Substitutions in a Minibinder Directed at CheW

The target is the purine-binding chemotaxis protein CheW from Halorussus. Its binding site is made mostly of strands, where exposed backbone and hydrophobic side chains lie among charged residues.

Target sequence: MSAAESDAGADGESLTVLEFAFGSQRYCMRIERVVEIVRKGSVTPLPNTPPHVEGVMDLRGETTRLVDPTRLLDVDEDGAKEMVLVLESGDEGPVGWLVGDVHRVRRVTTDDLDETVGSGQIKGVFTDGDHVVWIDPDDALSSR

Starting binder, 69 residues: PSEEEILEEMEELLEDFIARMAEILRYFARGADDLDDEEYRRDMVRYFQRLRRRYMKYFERLFRRLEQQ

Computed backbone of the complex, before any changes:
Amino acid sequence: MSAAESDAGADGESLTVLEFAFGSQRYCMRIERVVEIVRKGSVTPLPNTPPHVEGVMDLRGETTRLVDPTRLLDVDEDGAKEMVLVLESGDEGPVGWLVGDVHRVRRVTTDDLDETVGSGQIKGVFTDGDHVVWIDPDDALSSR
Amino acid sequence: PSEEEILEEMEELLEDFIARMAEILRYFARGADDLDDEEYRRDMVRYFQRLRRRYMKYFERLFRRLEQQ
């Protein structure tokens, strides 16, 4: 026990997350990644972009690139995506994720996180109550 | 763009800012059981501060356009 000790469970992390949906499936991300939550406006499609790039939307004079995360994450979810999560931008300008309903902000703990189902962008599934898939947008945007 | 058009944009921006603040407040309130958590309250305040900073940037652009008329 002593040489290979692990206190991972004793050091569980608490996070504040925004819960949202694609179709009937619930997802979340850390609230500090979200800059603004807006309704989708008019989208101007762009040629020669990756399949997950829907186009651009004007947001108060700023061009925001819109991403469909279900195509980025290879998740088979149908449904209207009427909300945009504007994310912390990098050098390439603002990015917005098209999502369905936005539900709430809440605290979660990694003590409830099942990491065995995680893969790349998906960090795992919180199992306290409904199953909520935790996504890290930095991981999801790394292949831009 | 006339001064009147810029002032109309400012009014719309203010209305939008108020709406965004009210919406995020409701999302945080739906997690009201977590309001006893100091980290939750701190994250709520930090979100409002970021949102305010973002909208002040938009207002400053409009102020500069108004001054340039």
């Amino acid at each position: 026990m002593s040489a290979a000790e692990s206190d991972a469970g004793a050091d569980g992390e608490s996070l504040t997350v925004l819960e949202f949906a694609f179709g009937s499936q619930r997802y979340c991300m850390r609230i500090e990644r979200v800059v603004e939550i807006v309704r989708k406006g008019s989208v101007t499609p762009l040629p020669n972009t990756p399949p997950h790039v829907e186009g651009v939307m004007d947001l108060r004079g700023e061009t925001t690139r819109l991403v469909d995360p279900t195509r980025l994450l290879d998740v088979d979810e149908d449904g209207a995506k009427e909300m945009v999560l504007v994310l912390e931008s990098g050098d390439e300008g603002p990015v917005g994720w098209l999502v369905g309903d936005v539900h709430r902000v809440r605290r979660v703990t990694t003590d409830d996180l099942d990491e065995t189902v995680g893969s790349g962008q998906i960090k795992g599934v919180f199992t306290d109550g409904d199953h909520v898939v935790w996504i890290d947008p930095d991981d999801a945007l790394s292949s831009r | 763009p006339s001064e009147e058009e810029i002032l109309e944009e400012m009014e719309e921006l203010l209305e939008d800012f108020i709406a965004r603040m009210a919406e995020i407040l409701r999302y945080f309130a739906r997690g009201a059981d977590d309001l006893d958590d100091e980290e939750y309250r701190r994250d709520m305040v930090r979100y409002f501060q970021r949102l305010r900073r973002r909208y002040m940037k938009y207002f400053e652009r409009l102020f500069r356009r108004l001054e340039q008329q």

The binder meets the site with two helices and their connecting loop. Helix 1 lies against target residues 102–105 and the loop against target Arg107, while helix 2 runs from target Thr16 past residues 31–36 to Arg60 and Glu62. All structures and binding outcomes here are computed predictions, not measurements. Each candidate is made from, and compared with, the parent, meaning the best design so far.

1. Glu9Met + Tyr27Leu + Asp34Met is predicted to be neutral, and the starting design remains the parent. In helix 1, Leu27 gives up the tyrosine's contacts with target Ile37 and His103, but keeps those with Val102 and Arg104 and the main-chain hydrogen bond to Val105. In the loop, Met34 trades a hydrogen bond to target Arg107 for contact with Arg106. Binder position 9 lies outside the interface.

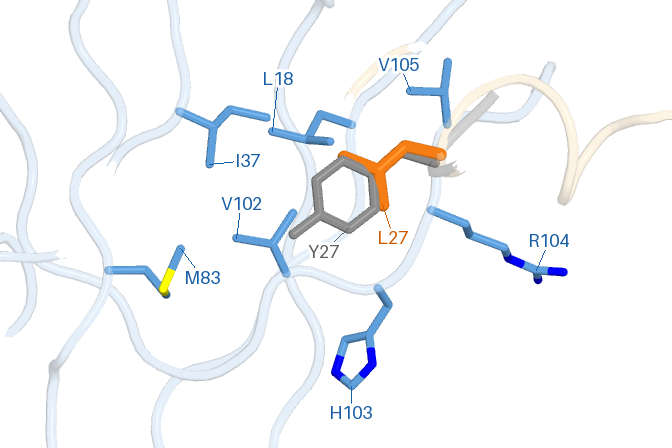
Tyr27Leu near target Ile37, Val102 and Arg104, with the old side chain gray, the new one orange and target residues blue. Dashes in these pictures mark polar contacts in a single prediction; the description keeps to bonds found in a majority of the models.

2. Leu13Trp + Tyr27Asp + Arg61Tyr is predicted to bind much more weakly and is discarded. Binder Asp27 holds none of the tyrosine's contacts, probably because a short, charged side chain suits the hydrophobic surface of target Ile37 and Val102 poorly. Replacing binder Arg61 also removes a salt bridge to target Glu62, so the cost may be shared.

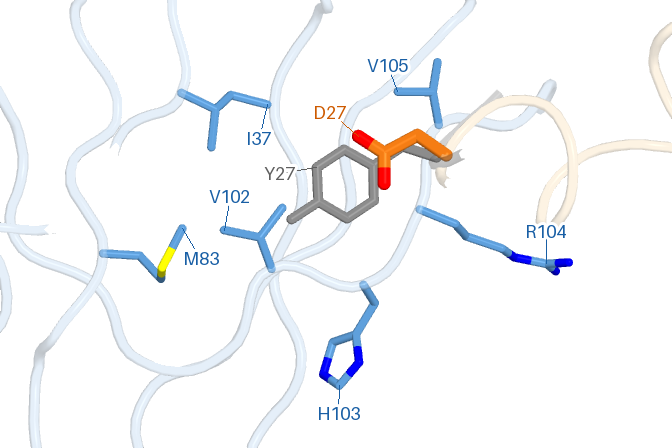
Tyr27Asp beside target Ile37 and residues 102–105.

3. Arg20Lys + Tyr47Asn + Leu51Ile is predicted to be strongly deleterious. In helix 2, Tyr47 covers target Ile31 and Val34, which the small, polar asparagine scarcely reaches. Binder positions 20 and 51 both lose contact with target Glu36. Poorer packing across the middle of the site is a likely cause.

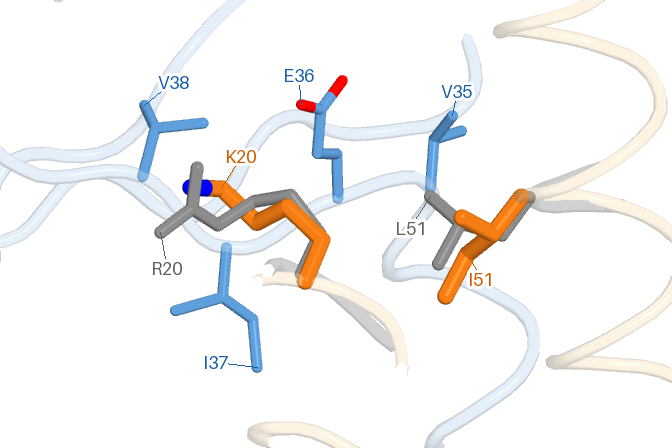
Arg20Lys + Leu51Ile along target residues 35–38.

4. Tyr27Leu + Asp34Ala + Tyr55Trp leaves predicted binding about the same and is not adopted. Binder Leu27 behaves as before, and Ala34 only grazes target Arg107, suggesting that the aspartate is dispensable. In helix 2, Trp55 loses a hydrogen bond to target Glu36 but spreads its larger ring onto Arg60, which may compensate.

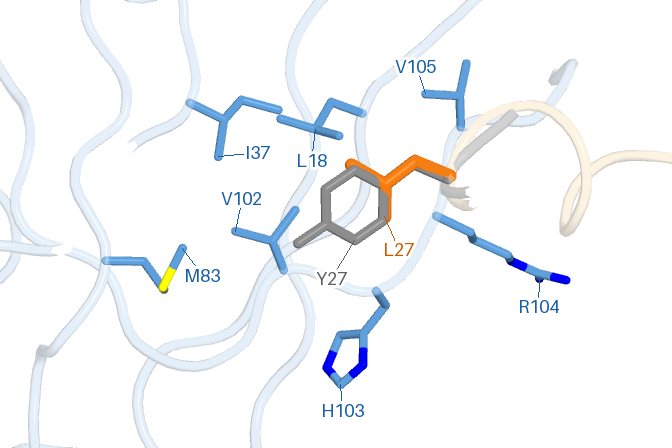
Tyr27Leu among target Leu18, Ile37 and residues 102–105.

5. Arg20Ile + Asp34Glu + Tyr58Lys is predicted to bind more weakly. Binder Tyr58 rests against the oppositely charged target residues Arg60 and Glu62. Lysine forms a salt bridge with the glutamate but brings a positive charge near the arginine, a plausible penalty. Binder Ile20 also shifts contact from target Glu36 to Val38, and binder Glu34 lacks the aspartate's hydrogen bond.

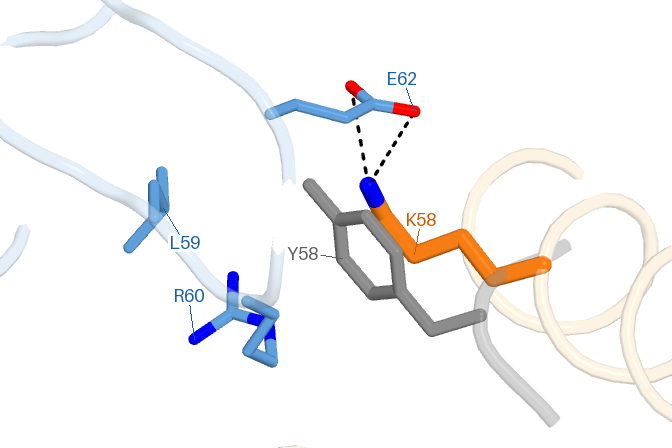
Tyr58Lys beside target Leu59, Arg60 and Glu62.

6. Phe28Tyr + Asp34Ser + Arg54Ala is predicted to be deleterious. Shortening Arg54 in helix 2 removes salt bridges to target Glu36 and Glu62 and most of the contact with Val35. This is probably the main loss, since binder Tyr28 still touches target Val105 and binder Ser34 preserves the hydrogen bond to target Arg107.

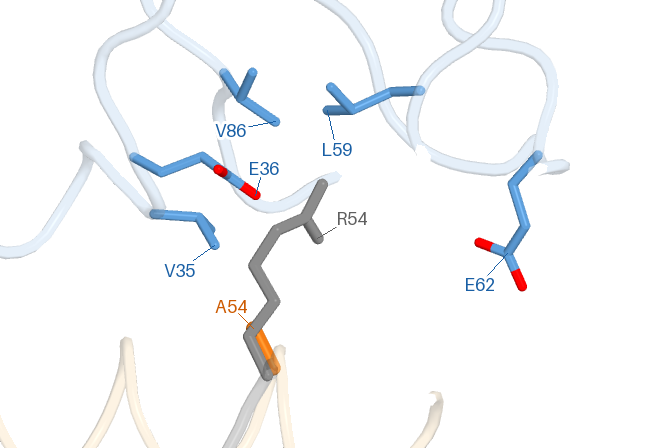
Arg54Ala with target Val35, Glu36 and Glu62.

7. Leu13His + Tyr27Glu + Phe28Tyr is predicted to bind more weakly. Binder Glu27 still reaches target Arg104 and the Val105 backbone, but leaves Ile37, Val102 and His103, again suggesting that an acid cannot replace the ring. Binder Tyr28 has no lasting contact here. His13 of the binder settles against target Arg60, apparently without offsetting these losses.

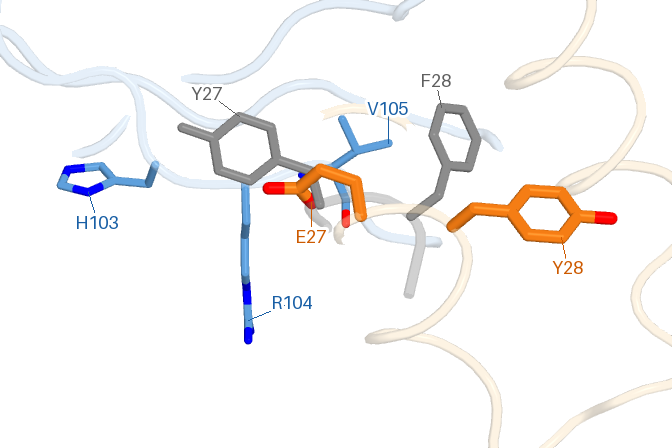
Tyr27Glu + Phe28Tyr near target residues 103–105, with the parent laid onto the candidate's pose.

8. Asp37Pro + Asp43Tyr + Arg50His is predicted to be strongly deleterious. Asp37 in the binder loop and Asp43 in helix 2 each form a salt bridge with target Arg107, and both bridges disappear. Binder His50 also lacks the arginine's hydrogen bonds to the backbone of target Ile31 and Val34. The new tyrosine reaches target Ile31 and Glu32, but this seems a poor exchange.

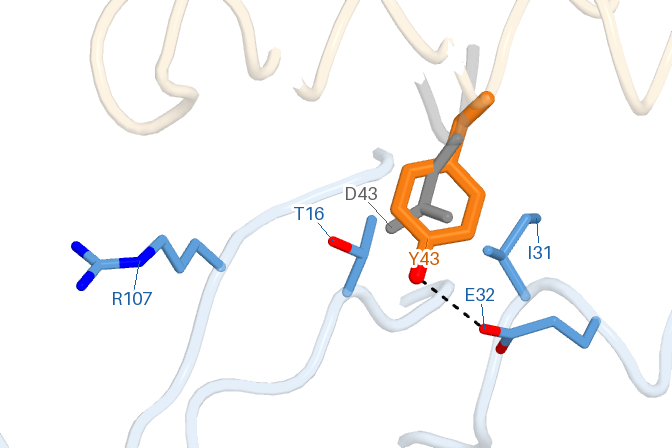
Asp43Tyr among target Thr16, Ile31, Glu32 and Arg107.

9. Phe48Met + Arg54Tyr + Tyr58Phe is predicted to bind more tightly and becomes the parent. Binder Tyr54 gives up the arginine's salt bridges, but lies against target Val35 and Glu36 and hydrogen-bonds to Glu36 and Arg60. A neutral ring whose hydroxyl can both donate and accept may suit this patch of mixed charge. Binder Phe58 stays against target Arg60 and Glu62 without a hydroxyl, and binder Met48 makes no persistent target contact. The three contributions cannot be separated.

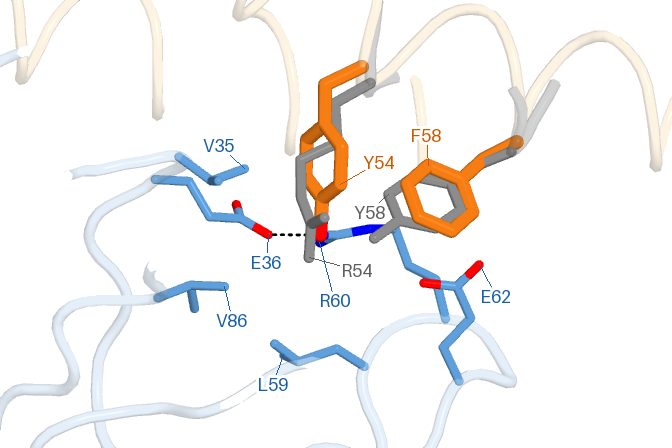
Arg54Tyr + Tyr58Phe with target Val35, Glu36, Arg60 and Glu62.

10. Phe28Val + Asp43Phe + Arg61Lys is predicted to bind much more weakly than the new parent. Binder Val28 and Lys61 keep their predecessors' partners. Phe43 gains contact with target Ile31 and Glu32, but can neither hydrogen-bond to Thr16 nor pair with Arg107. As in candidate 8, added bulk appears not to replace the aspartate's polar interactions.

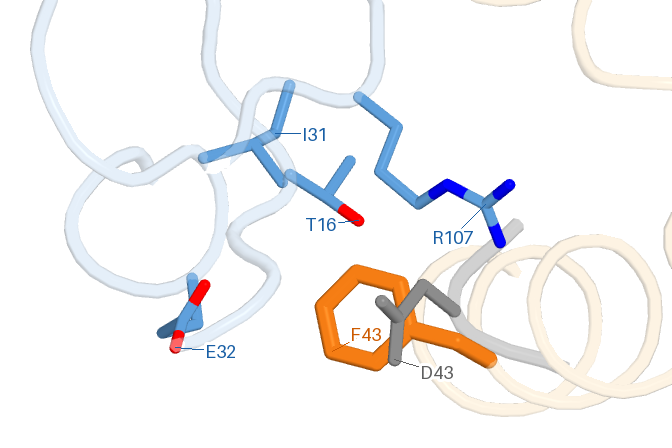
Asp43Phe among target Thr16, Ile31, Glu32 and Arg107.

11. Glu39Met + Tyr47Arg + Tyr54Ile is predicted to be strongly deleterious. No reliable bound structure emerges, so only the parent's contacts offer clues. The substitutions remove a salt bridge to target Arg107, put a charge where a ring covers target Ile31 and Val34, and delete the hydrogen-bonding hydroxyl of binder Tyr54. Any of these could matter.

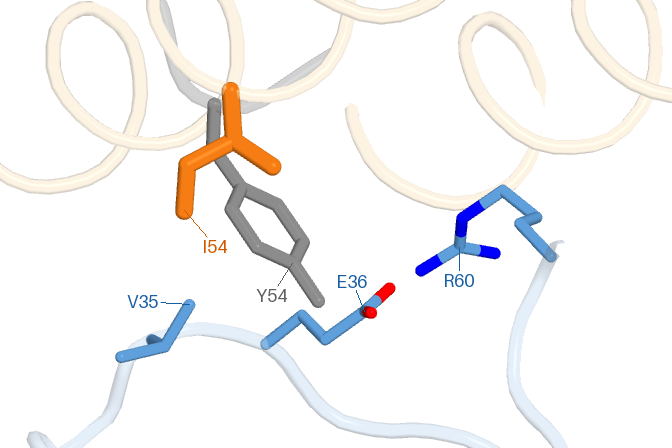
Tyr54Ile, laid onto the parent's pose, near target Val35, Glu36 and Arg60.

12. Phe28Tyr + Lys57Ile + Phe58Asn is predicted to bind far more weakly. Target Glu62 loses both its salt bridge with binder Lys57 and its contact with binder position 58, where the smaller asparagine reaches only target Arg60. Binder Tyr55 also loses its hydrogen bond to target Glu36. Since binder Tyr28 still meets target Val105, helix 2 is the likelier source of the decline.

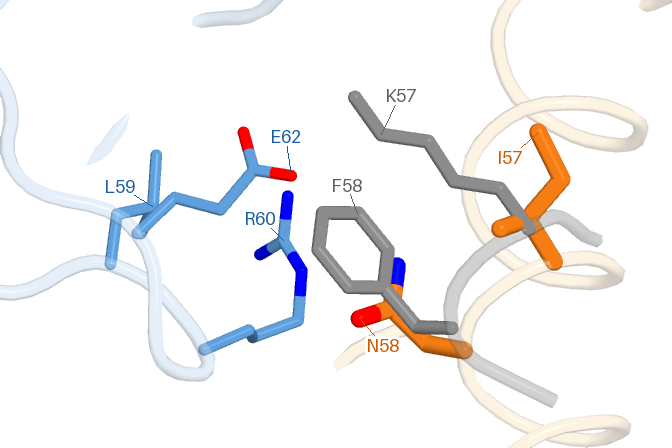
Lys57Ile + Phe58Asn beside target Leu59, Arg60 and Glu62.

13. Arg20Tyr + Tyr27Thr + Tyr55Phe is predicted to be strongly deleterious. Binder Thr27 keeps the main-chain bond to target Val105 but, unlike leucine, does not reach Val102. Binder Phe55 cannot make the tyrosine's hydrogen bonds to target Glu36 and Arg60. These losses seem to outweigh the closer fit of binder Tyr20 against target Glu36 and Ile37.

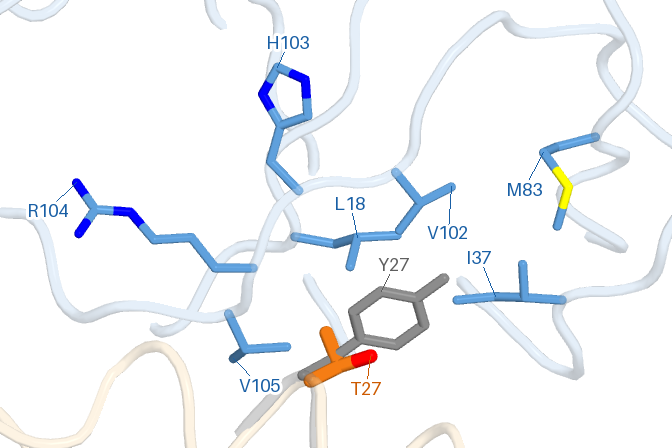
Tyr27Thr beside target Ile37 and residues 102–105.

14. Asp16Leu + Arg20Leu + Tyr54Met is predicted to bind much more weakly. Its position on the target is uncertain, so its contacts cannot be read. Binder residues 16 and 20 only brush the target in the parent, which points tentatively to the loss of the Tyr54 ring and its hydrogen bonds.

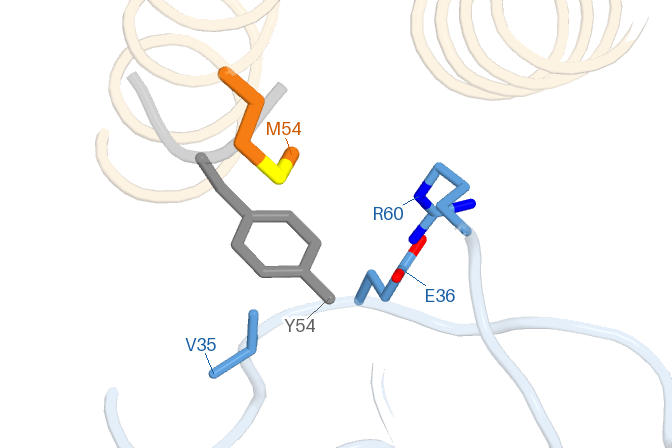
Tyr54Met, laid onto the parent's pose, near target Val35, Glu36 and Arg60.

15. Asp16Glu + Glu23Gln + Leu35Gly is predicted to be beneficial and becomes the parent. In helix 1, Glu16 is one methylene longer than the aspartate and turns a marginal contact with target Arg60 into a salt bridge. Binder Gln23, whose amide can donate a hydrogen bond where glutamate cannot, now rests on target Ile37 and bonds to its backbone. Gly35 has no target partner but may let the binder loop adjust: binder Gly31 gains a main-chain bond to target Val105, while binder Asp34 releases target Arg107. Any of the three substitutions may contribute.

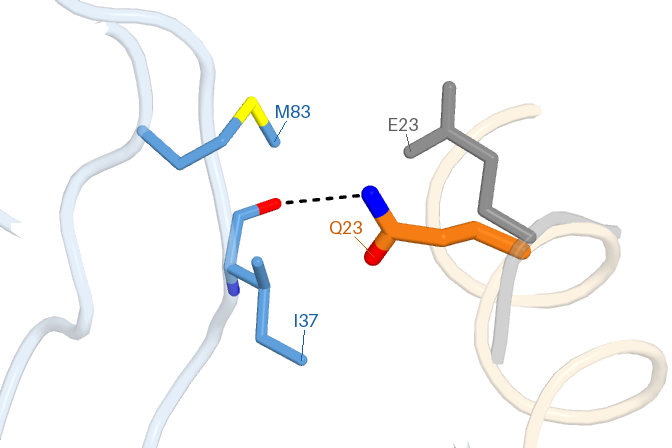
Glu23Gln with target Ile37 and Met83.

16. Ala19Arg + Tyr27Leu + Arg41Met is predicted to be neutral and is not carried forward. Binder positions 19 and 41 do not engage the target before or after substitution, making this the clearest test of Leu27. It again retains target Val102, Arg104 and the Val105 backbone bond, which appear to be sufficient.

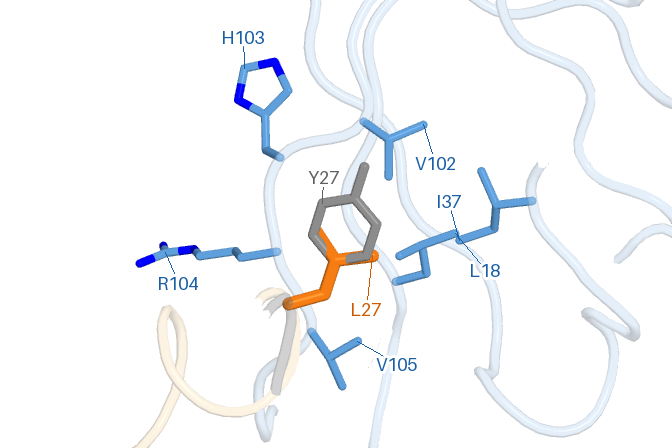
Tyr27Leu beside target Leu18, Ile37 and residues 102–105.

17. Phe28Leu + Tyr40Gln + Asp43Tyr is predicted to bind far more weakly. The complex cannot be modelled with confidence. In the parent, all three residues touch target Thr16, and binder Tyr40 also spans target residues 105–107 and bonds to the Val105 backbone. Removing two rings and a salt bridge probably dismantles this cluster.

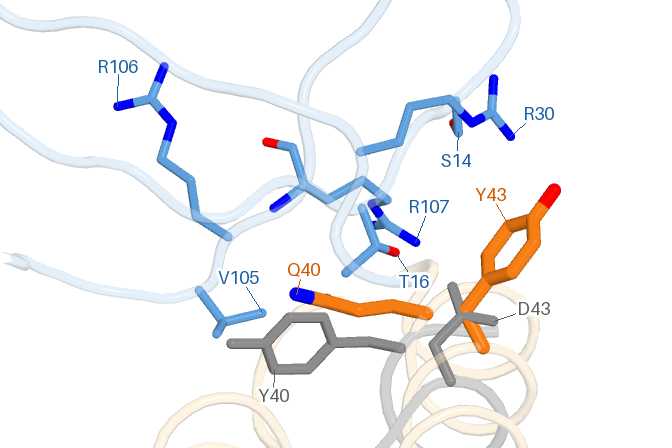
Tyr40Gln + Asp43Tyr near target Thr16 and residues 105–107.

18. Arg20Phe + Asp43Ser + Tyr54Arg is predicted to be strongly deleterious, again without a dependable structure. Phenylalanine cannot make the side-chain hydrogen bond from binder Arg20 to the target Ile37 backbone, and serine has no charge to pair with target Arg107. Arginine at binder position 54 is accommodated in the starting design, so that reversion alone seems unlikely to explain the result.

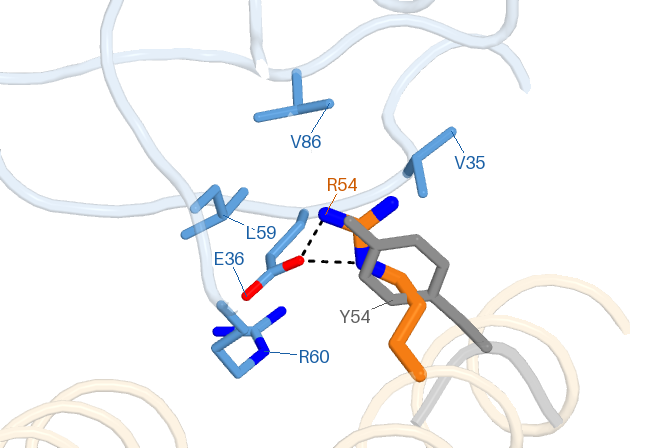
Tyr54Arg with target Val35, Glu36 and Arg60.

The best design overall is candidate 15, which carries Asp16Glu + Glu23Gln + Leu35Gly + Phe48Met + Arg54Tyr + Tyr58Phe. It is predicted to bind more tightly than the starting design, through a confidently modelled interface.

Final sequence: PSEEEILEEMEELLEEFIARMAQILRYFARGADDGDDEEYRRDMVRYMQRLRRYYMKFFERLFRRLEQQ

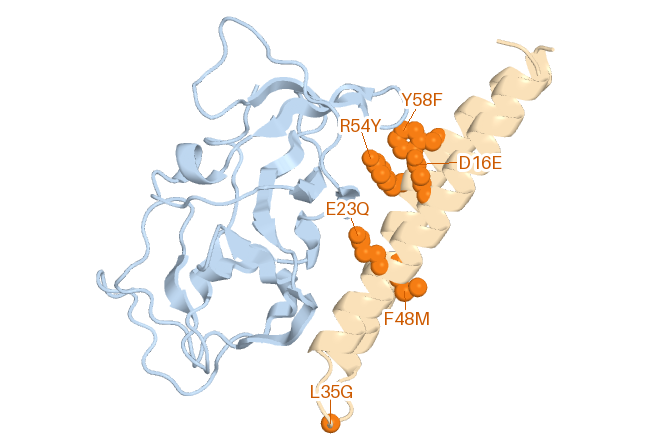
The final complex, with the target pale blue, the binder pale orange and side chains that differ from the start as orange spheres.

At one end of the site, the predictions favor a sizeable hydrophobic side chain, tyrosine or leucine, at binder position 27 against target Val102 and Arg104. Nearby, the best design keeps binder Phe28 and Tyr40 over target Val105, and binder Asp43 between target Thr16 and Arg107. Binder position 34 appears tolerant.

Along helix 2, they favor a row of aromatic residues: Tyr47 over target Ile31 and Val34, Tyr54 and Tyr55 bonding to target Glu36 and Arg60, and Phe58 across target Arg60 and Glu62. Polar binder residues complete the interface, with Glu16 facing target Arg60, Arg61 facing target Glu62, and Arg20 and Gln23 donating hydrogen bonds to the target Ile37 backbone.

The predictions disfavor acidic or small polar residues at binder position 27, replacement of Asp43, and loss of the rings at positions 40, 47, 54 and 58. Because substitutions always occur in groups, each of these preferences is an inference.